The target was a STAS/SEC14 domain-containing protein from Bacillaceae: MWDVKIVDTKNHIIYLKWAGLVKPREVGEANNKLAECIDQLGSRFDMVVDMAELKVWTPETQQEIVKHQQWLIGAGLGKAAVVVNGAIAKMQLKRTAKESSHSNEHHFTSYEDAMAFLQKEAVV

The starting binder was a nanobody, numbered sequentially along its chain: QLQLVESGGGLVQAGGSLRLSCTASGSADYMGWFRQGPGKEREFVAVIRVKTGNTYYVDSVKGRFTISRDNAKNTLYLQMNSLKSEDTAVYYCAAIVLGDGIDFYWGKGTRVTVSS

Here is the predicted structure of the unmutated complex.
Amino acid sequence: MWDVKIVDTKNHIIYLKWAGLVKPREVGEANNKLAECIDQLGSRFDMVVDMAELKVWTPETQQEIVKHQQWLIGAGLGKAAVVVNGAIAKMQLKRTAKESSHSNEHHFTSYEDAMAFLQKEAVV
Amino acid sequence: QLQLVESGGGLVQAGGSLRLSCTASGSADYMGWFRQGPGKEREFVAVIRVKTGNTYYVDSVKGRFTISRDNAKNTLYLQMNSLKSEDTAVYYCAAIVLGDGIDFYWGKGTRVTVSS
């Protein structure tokens, strides 16, 4: 399953969720909703990608996801904050921080941390 | 099938300029340019969202390259200024159609070589 919505109009942040089993047709449906959100913002945008509940996708779905990622870069995507399963994501975040360069994909274990990163605000 | 024909490639000295053209047989949701340098994977360069006219660029070409489209001629352009040796690549015109999936259509490519 999937969900797509604008979650921060001021900072141009779009939310994308992948959960459970994701079929190729569902990637197409999500892409159509993403295109609507991108057109509404009318400029470059960042994304929070919630994958914490993702179980699996087939090789056919993977092919669609690759095209989806290439398209989003061409459609104006800046930073992507990806929320992943806790234990795995923690190891990946350490690797990413160690290799820090111009990667626009950043991994987090919580939605709140991903949003804070994109919004670059301190909560008192 | 959507057909794309590129032209305008060639040999140019660093700091020079070149304009690529791409004529399309039909319409798409996005039109753009990708490139593949020696020993590298194909990478995004620039794109136009046809519906809105919005443009997007990879950071390495911002301020140097300008993408534009002539709707009447169904022709996409890439104006490349201040060329660098790292811009050497085969440049592909691309069209993207959003439907049940994403369909990419590619031209055959036009070679750009930037010499010192």
């Amino acid at each position: 399953m999937w969900d797509v919505k604008i979650v921060d109009t001021k900072n141009h942040i779009i939310y994308l969720k992948w959960a459970g089993l994701v079929k190729p047709r569902e990637v197409g449906e999500a892409n159509n909703k993403l295109a609507e959100c991108i057109d509404q913002l009318g400029s470059r945008f960042d994304m929070v990608v919630d994958m914490a509940e993702l179980k699996v996708w087939t090789p056919e779905t993977q092919q669609e996801i690759v095209k989806h990622q290439q398209w989003l870069i061409g459609a104006g995507l800046g930073k992507a904050a990806v929320v992943v399963n806790g234990a795995i994501a923690k190891m990946q975040l350490k690797r990413t921080a160690k290799e820090s360069s111009h990667s626009n994909e950043h991994h987090f274990t919580s939605y709140e941390d991903a949003m804070a990163f994109l919004q670059k605000e301190a909560v008192v | 099938q959507l057909q794309l024909v590129e032209s305008g490639g060639g040999l140019v000295q660093a700091g020079g300029s070149l304009r690529l053209s791409c004529t399309a047989s039909g319409s798409a949701d996005y039109m753009g340019w990708f490139r593949q340098g020696p020993g590298k994977e194909r990478e995004f360069v620039a794109v136009i969202r046809v519906k809105t006219g919005n443009t997007y660029y990879v950071d390495s070409v911002k301020g140097r390259f300008t993408i534009s489209r002539d709707n009447a001629k169904n022709t996409l352009y890439l104006q490349m200024n201040s060329l660098k040796s790292e811009d050497t690549a085969v440049y592909y015109c691309a069209a993207i159609v959003l439907g049940d999936g994403i369909d990419f259509y590619w031209g055959k490519g036009t070679r750009v070589t930037v010499s010192s």

All structures were modeled, so every binding effect is a prediction rather than a measurement.

The first trial made G101S in the binder's CDR3 loop, where glycine only grazed the target's helical E64. Given this mutation, the variant was expected to surpass the starting design in binding, and it became the baseline. The serine hydrogen-bonded to target E64 and K67, its small hydroxyl probably suiting both charged side chains.

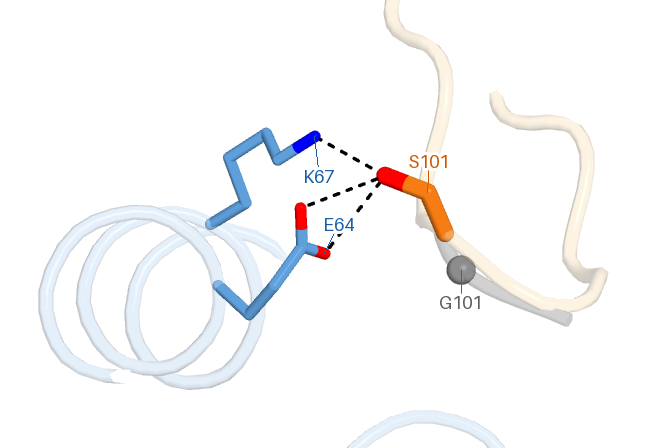
G101S beside target E64 and K67, with the old side chain gray, the new one orange and target residues blue. These views use one predicted model apiece and draw its polar contacts as dashes; some don't hold up in repeat predictions, and the text doesn't count them.

Trial 2, F104Q, replaced a ring lying against target K67, Q70 and W71. The mutation was predicted to leave the binder attached far less tightly. Glutamine only brushed K67 and Q70, and binder T52 lost target D39, suggesting that a flexible polar chain could not replace the ring's broad nonpolar face.

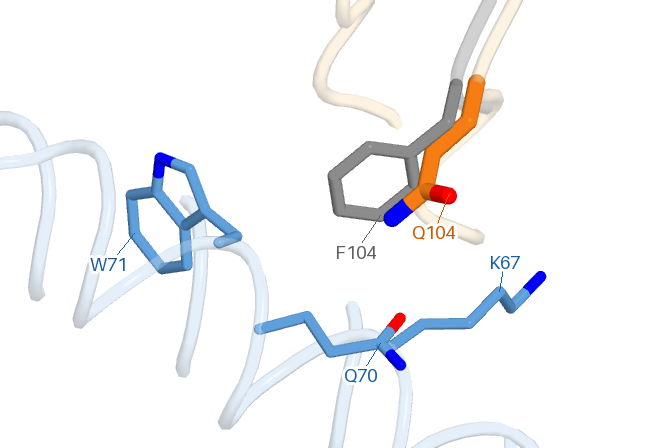
F104Q with target K67, Q70 and W71.

Trial 3, I102Y, altered a residue nestled among target N31, K67, H68 and W71, with a backbone hydrogen bond to K67. Binding was expected to decrease sharply relative to the baseline. No reliable binding pose emerged, perhaps because tyrosine was too bulky for this niche between helices.

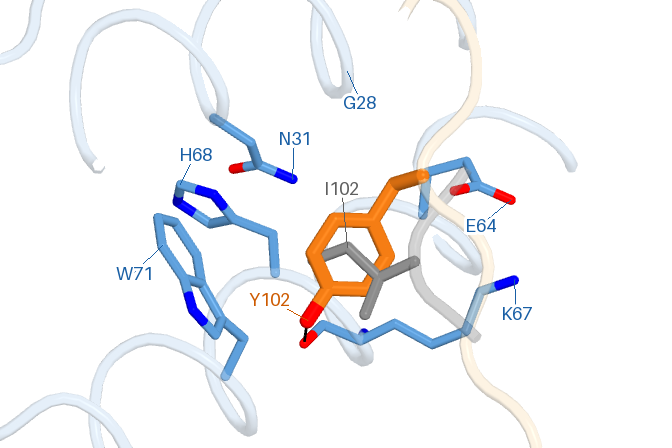
I102Y with target N31, K67, H68 and W71.

In trial 4, Y56Q/L98D, the original tyrosine rested on target A75 and G76, and the leucine on target W71. Against the baseline, the variant was predicted to bind far more weakly. It could not be placed with confidence. A charge beside W71 was plausibly costly, though neither mutation was isolated.

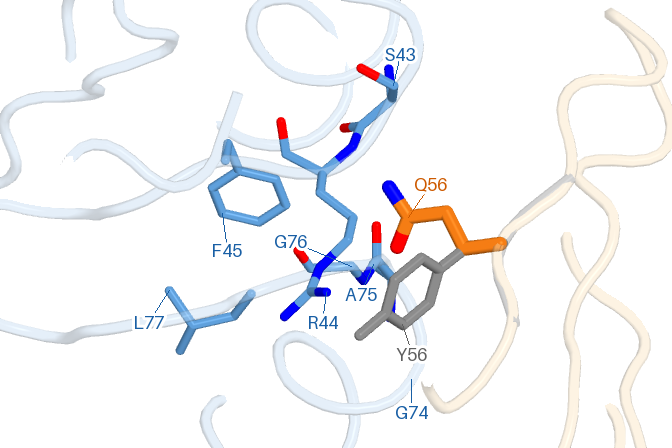
Y56Q, laid onto the earlier design's pose, near target R44, A75 and G76.

Trial 5, I96T/I102S, changed two isoleucines that both touched target W71. Introduced together, the mutations gave a much lower predicted affinity. The complex had no dependable geometry, and the smaller polar residues probably left too little nonpolar surface for the tryptophan.

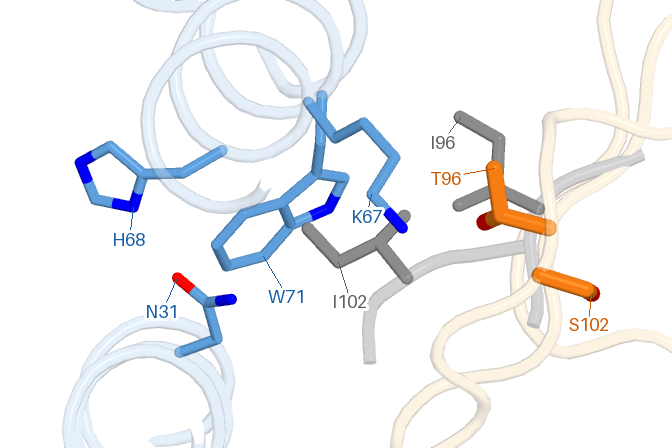
I96T/I102S, laid onto the earlier design's pose, near target K67, H68 and W71.

Trial 6, D100T/I102N, replaced an aspartate that skimmed target P24 and G28, along with the isoleucine in the niche. The pair left the binder's modeled hold far looser. Its placement was uncertain. An amide may have suited the niche poorly, although the lost charge could also have mattered.

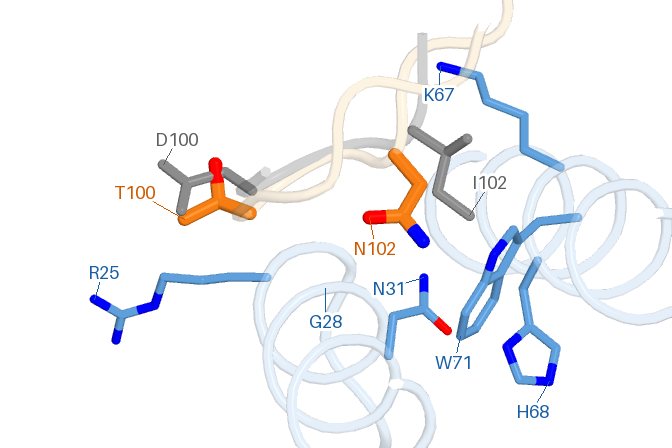
D100T/I102N with target R25, G28, K67 and W71.

In trial 7, N54I/L98M, the asparagine had scarcely reached target loop residue G42, while the leucine lay on target W71. The variant was expected to fall far short of the baseline in binding. Both new residues packed against those same partners, but binder I102 lost target H68. These modest shifts did not explain so large a drop.

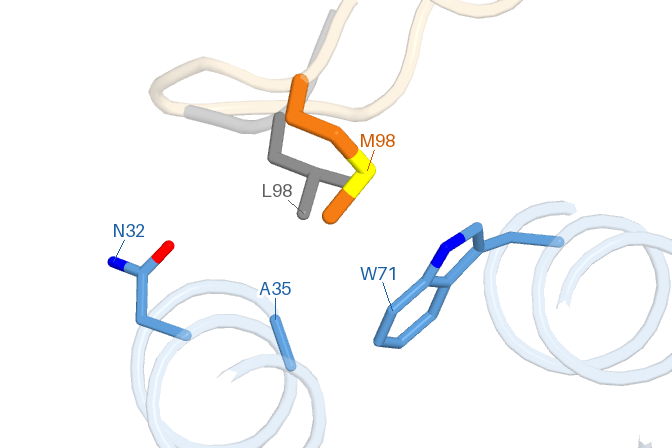
L98M with target N32, A35 and W71.

Trial 8, L98S/I102L, changed two CDR3 residues bearing on target W71. The mutations were predicted to leave the binder bound much less tightly. No trustworthy pose was found. Serine removed more nonpolar surface than the swap between isomers did, but this pair alone could not assign the cause.

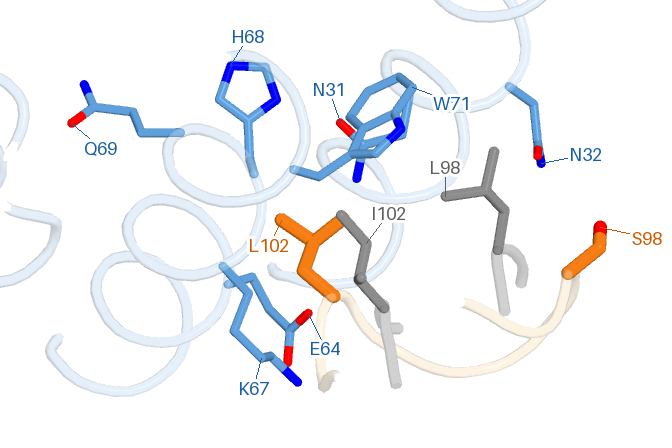
L98S/I102L, laid onto the earlier design's pose, near target N31, K67 and W71.

Trial 9, I102L/D103N, altered the niche isoleucine and an adjacent aspartate with no steady target contact. Binding was expected to increase, and the variant became the baseline. Binder L102 packed against target K67 and W71, with backbone hydrogen bonds to both E64 and K67. Binder N103 had no steady partner, but D100 gained a salt bridge to target R25. Either mutation could have adjusted the loop. Since leucine was acceptable here, L98S became the likelier cause of the preceding loss.

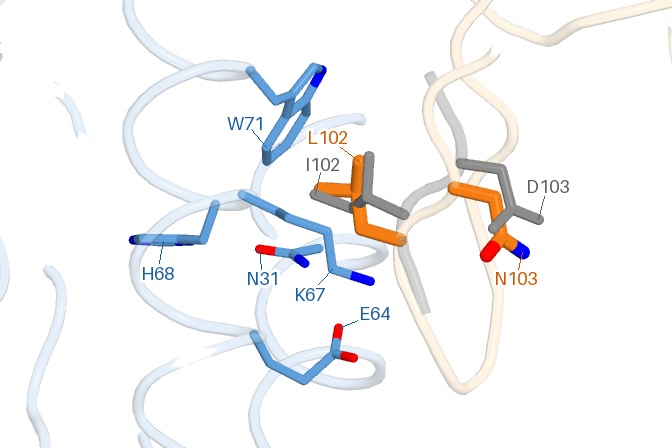
I102L/D103N with target E64, K67 and W71.

Trial 10, N54R/S101G, replaced the asparagine lightly touching target D39 and G42, and the serine bonded to target E64 and K67. Compared with the new baseline, predicted binding was far weaker. Binder R54 hydrogen-bonded to the G42 backbone, and D39 gained a salt bridge with binder K51 while losing binder T52. Glycine gave up both serine bonds, which probably outweighed the gains.

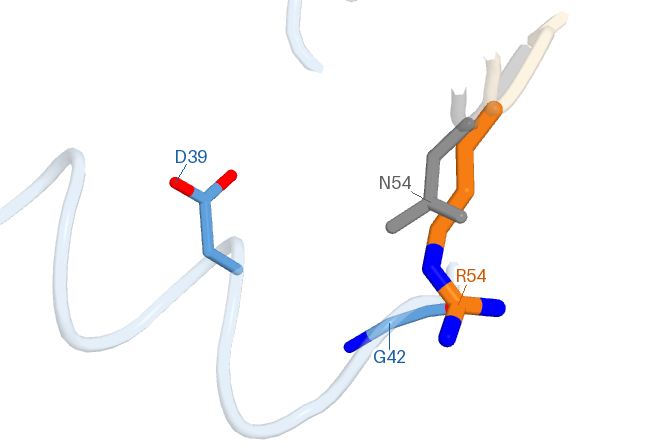
N54R with target D39 and G42.

In trial 11, V47I/Y56L, the valine had met target G74 at a helix end, and the tyrosine had covered target S43, A75 and G76. The computed affinity was severely compromised. Binder I47 kept G74, but L56 touched only target R44, and binder D100 lost its bridge to target R25. These losses may have outweighed the separation of binder K62 from the like-charged R44.

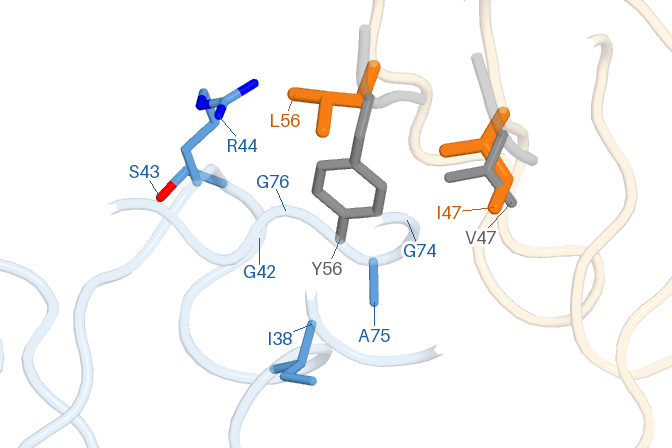
V47I/Y56L with target R44, G74, A75 and G76.

Trial 12, S101Q/L102I, changed two residues hydrogen-bonded to target E64 and K67. It left the predicted hold much looser than the baseline's. Glutamine merely rested against E64, while isoleucine resumed its earlier contacts, without a backbone bond to E64. The bridge to target R25 also vanished. A new hydrogen bond from binder E41 to the target's own S101 apparently could not compensate.

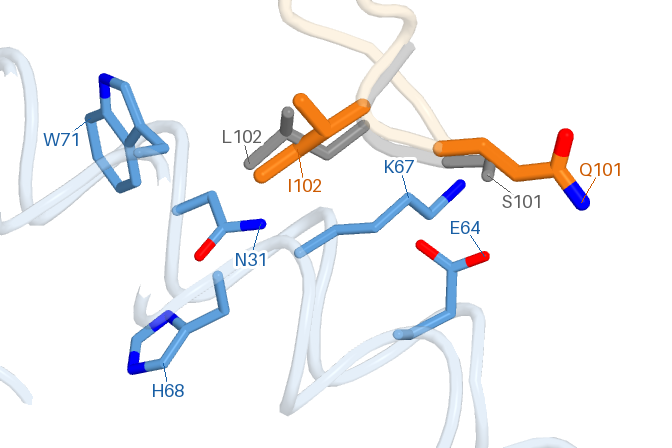
S101Q/L102I with target E64, K67, H68 and W71.

Trial 13, Y30D/F104W, replaced two rings touching target W71, the second also meeting K67 and Q70. The variant was expected to trail the baseline in binding by a wide margin. Binder W104 kept all three contacts and D30 hydrogen-bonded to W71, but binder D59 lost a salt bridge to target R44. Trading aromatic packing for a carboxylate may have hurt, as may the larger ring.

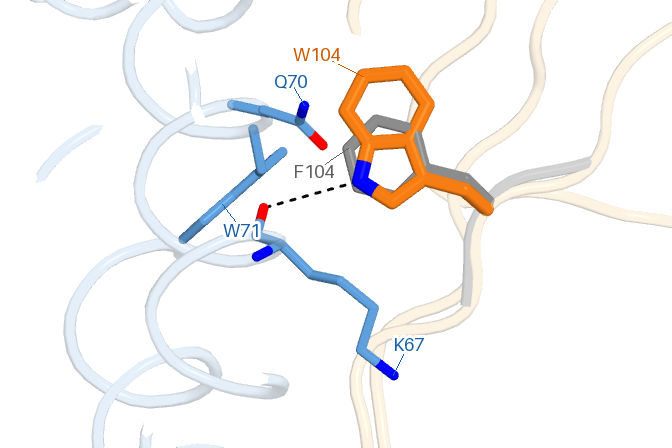
F104W with target K67, Q70 and W71.

Trial 14, Y56L/I96N, altered the tyrosine over target S43, A75 and G76 and an isoleucine against target W71. The binder was predicted to attach far less tightly. No convincing arrangement emerged. Polarity beside W71 was again a plausible cause, though Y56L had also featured in an earlier loss.

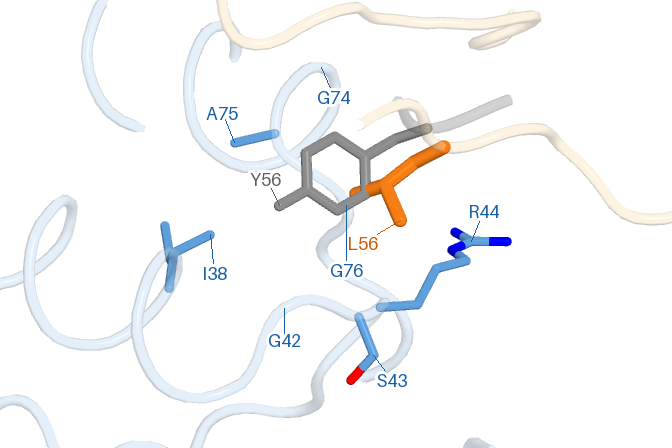
Y56L with target S43, R44, A75 and G76.

In trial 15, Y30V/L102D, both original residues touched target W71, and the leucine also engaged target E64 and K67. Binding was expected to decrease steeply. The pose was unresolved, possibly because aspartate brought a charge into a niche that had accommodated only aliphatic residues. Removing the ring may have added to the cost.

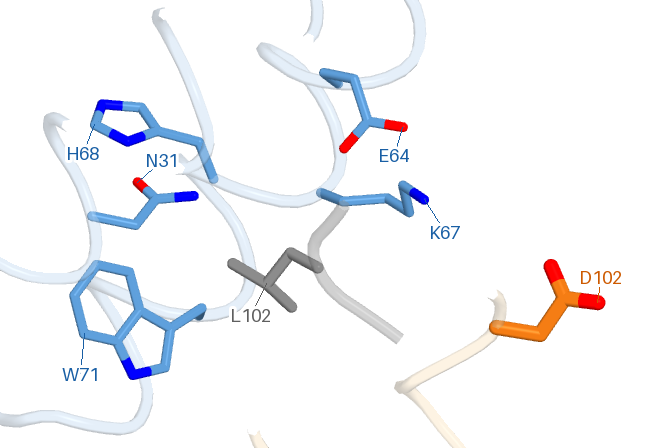
L102D, laid onto the earlier design's pose, near target E64, K67 and W71.

Trial 16, L102P/F104Y, changed two residues lying against target K67 and W71. Versus the baseline, modeled binding was much weaker. No contacts could be assigned reliably. Proline lacks a backbone NH and may have disrupted the loop's hydrogen bonds, but the tyrosine's effect was not separated.

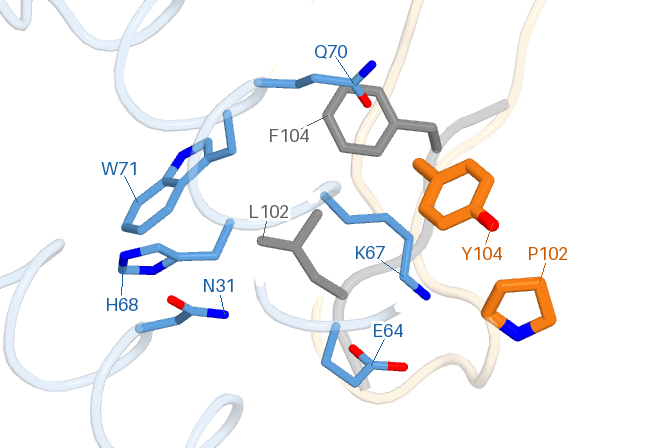
L102P/F104Y, laid onto the earlier design's pose, near target E64, K67, Q70 and W71.

Trial 17, L98F/S101N, replaced a leucine on target W71 and the serine bonded to target E64 and K67. The pair gave a lower predicted affinity. Phenylalanine kept W71 and reached target A35, but asparagine only leaned on E64, and the bridge to target R25 disappeared. The extra packing probably did not repay the lost polar bonds.

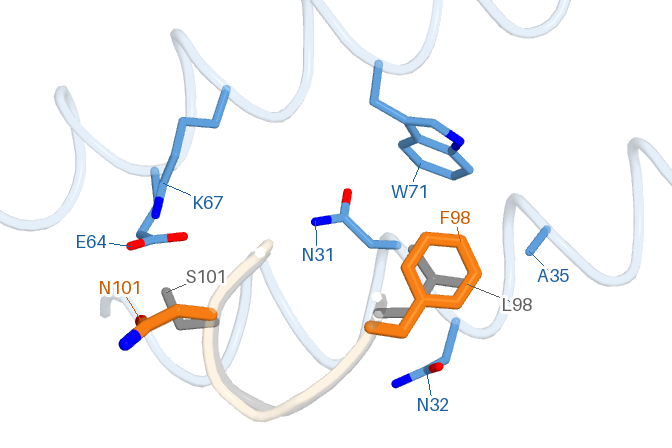
L98F/S101N with target A35, E64, K67 and W71.

Trial 18, R49K/S101K, changed that same serine and an arginine paired with target D39. It left the computed hold far looser. Binder K49 preserved the salt bridge, but K101 simply lay against target E64. Binder L102 lost its bond to E64, and T52 its contact with D39. As with glutamine and asparagine, a larger residue seemed unable to reproduce serine's geometry.

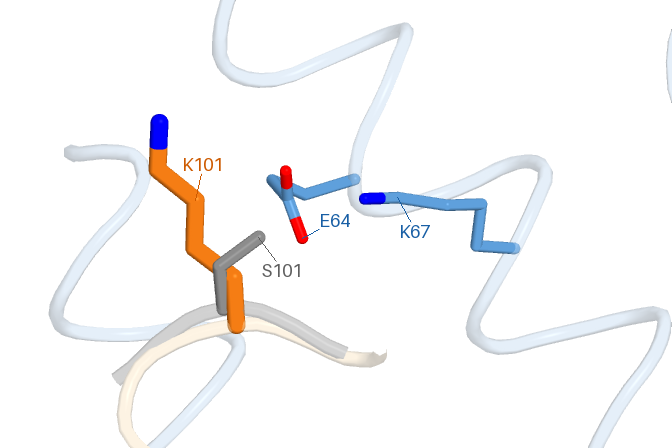
S101K with target E64 and K67.

Trial 19, A28G/Y56I, altered a CDR1 alanine without a steady target contact and the tyrosine over target S43, A75 and G76. The variant was expected to surpass the baseline in binding, and both mutations were kept. Binder G28 likewise had no steady partner, while I56 packed against target R44 and G76. Isoleucine's branching may have fitted these loops, but an indirect effect of the glycine could not be excluded.

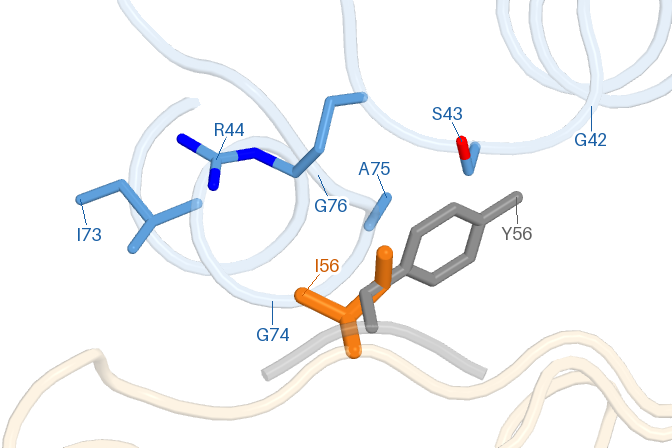
Y56I with target S43, R44, A75 and G76.

The best design overall carried A28G/Y56I/G101S/I102L/D103N and was predicted to bind far better than the start: QLQLVESGGGLVQAGGSLRLSCTASGSGDYMGWFRQGPGKEREFVAVIRVKTGNTIYVDSVKGRFTISRDNAKNTLYLQMNSLKSEDTAVYYCAAIVLGDSLNFYWGKGTRVTVSS

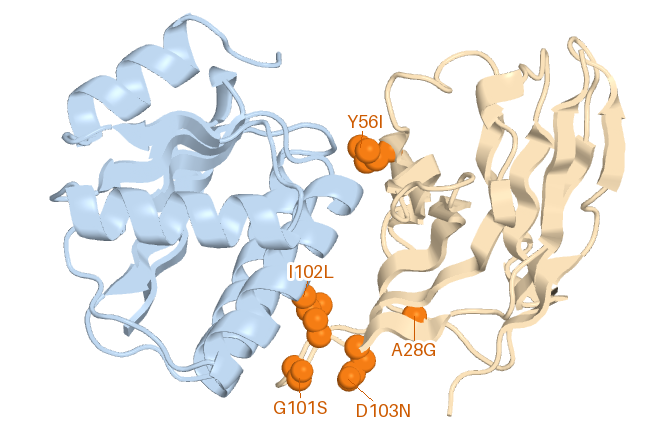
The final complex, with the target pale blue, the binder pale orange and side chains that differ from the start as orange spheres.

For this target, the predictions favored surrounding its W71 with nonpolar surface, supplied by binder Y30, I96, L98, L102 and F104. Single mutations supported phenylalanine over glutamine at 104 and an aliphatic residue over tyrosine at 102, while the evidence at 30, 96 and 98 came only from pairs. Beside this cluster, they favored serine at binder position 101, bonded to target E64 and K67, and a loop shape that let L102 make backbone bonds to both and D100 reach target R25.

On the other side of the interface, the favored design paired binder R49 with target D39, set V47 against target G74, and placed I56 against target R44 and G76. The predictions argued against small polar or charged replacements around W71 and against glycine or larger residues at 101. More tentatively, they disfavored proline at 102 and leucine at 56. New contacts elsewhere never made up for losing the serine's hydrogen bonds.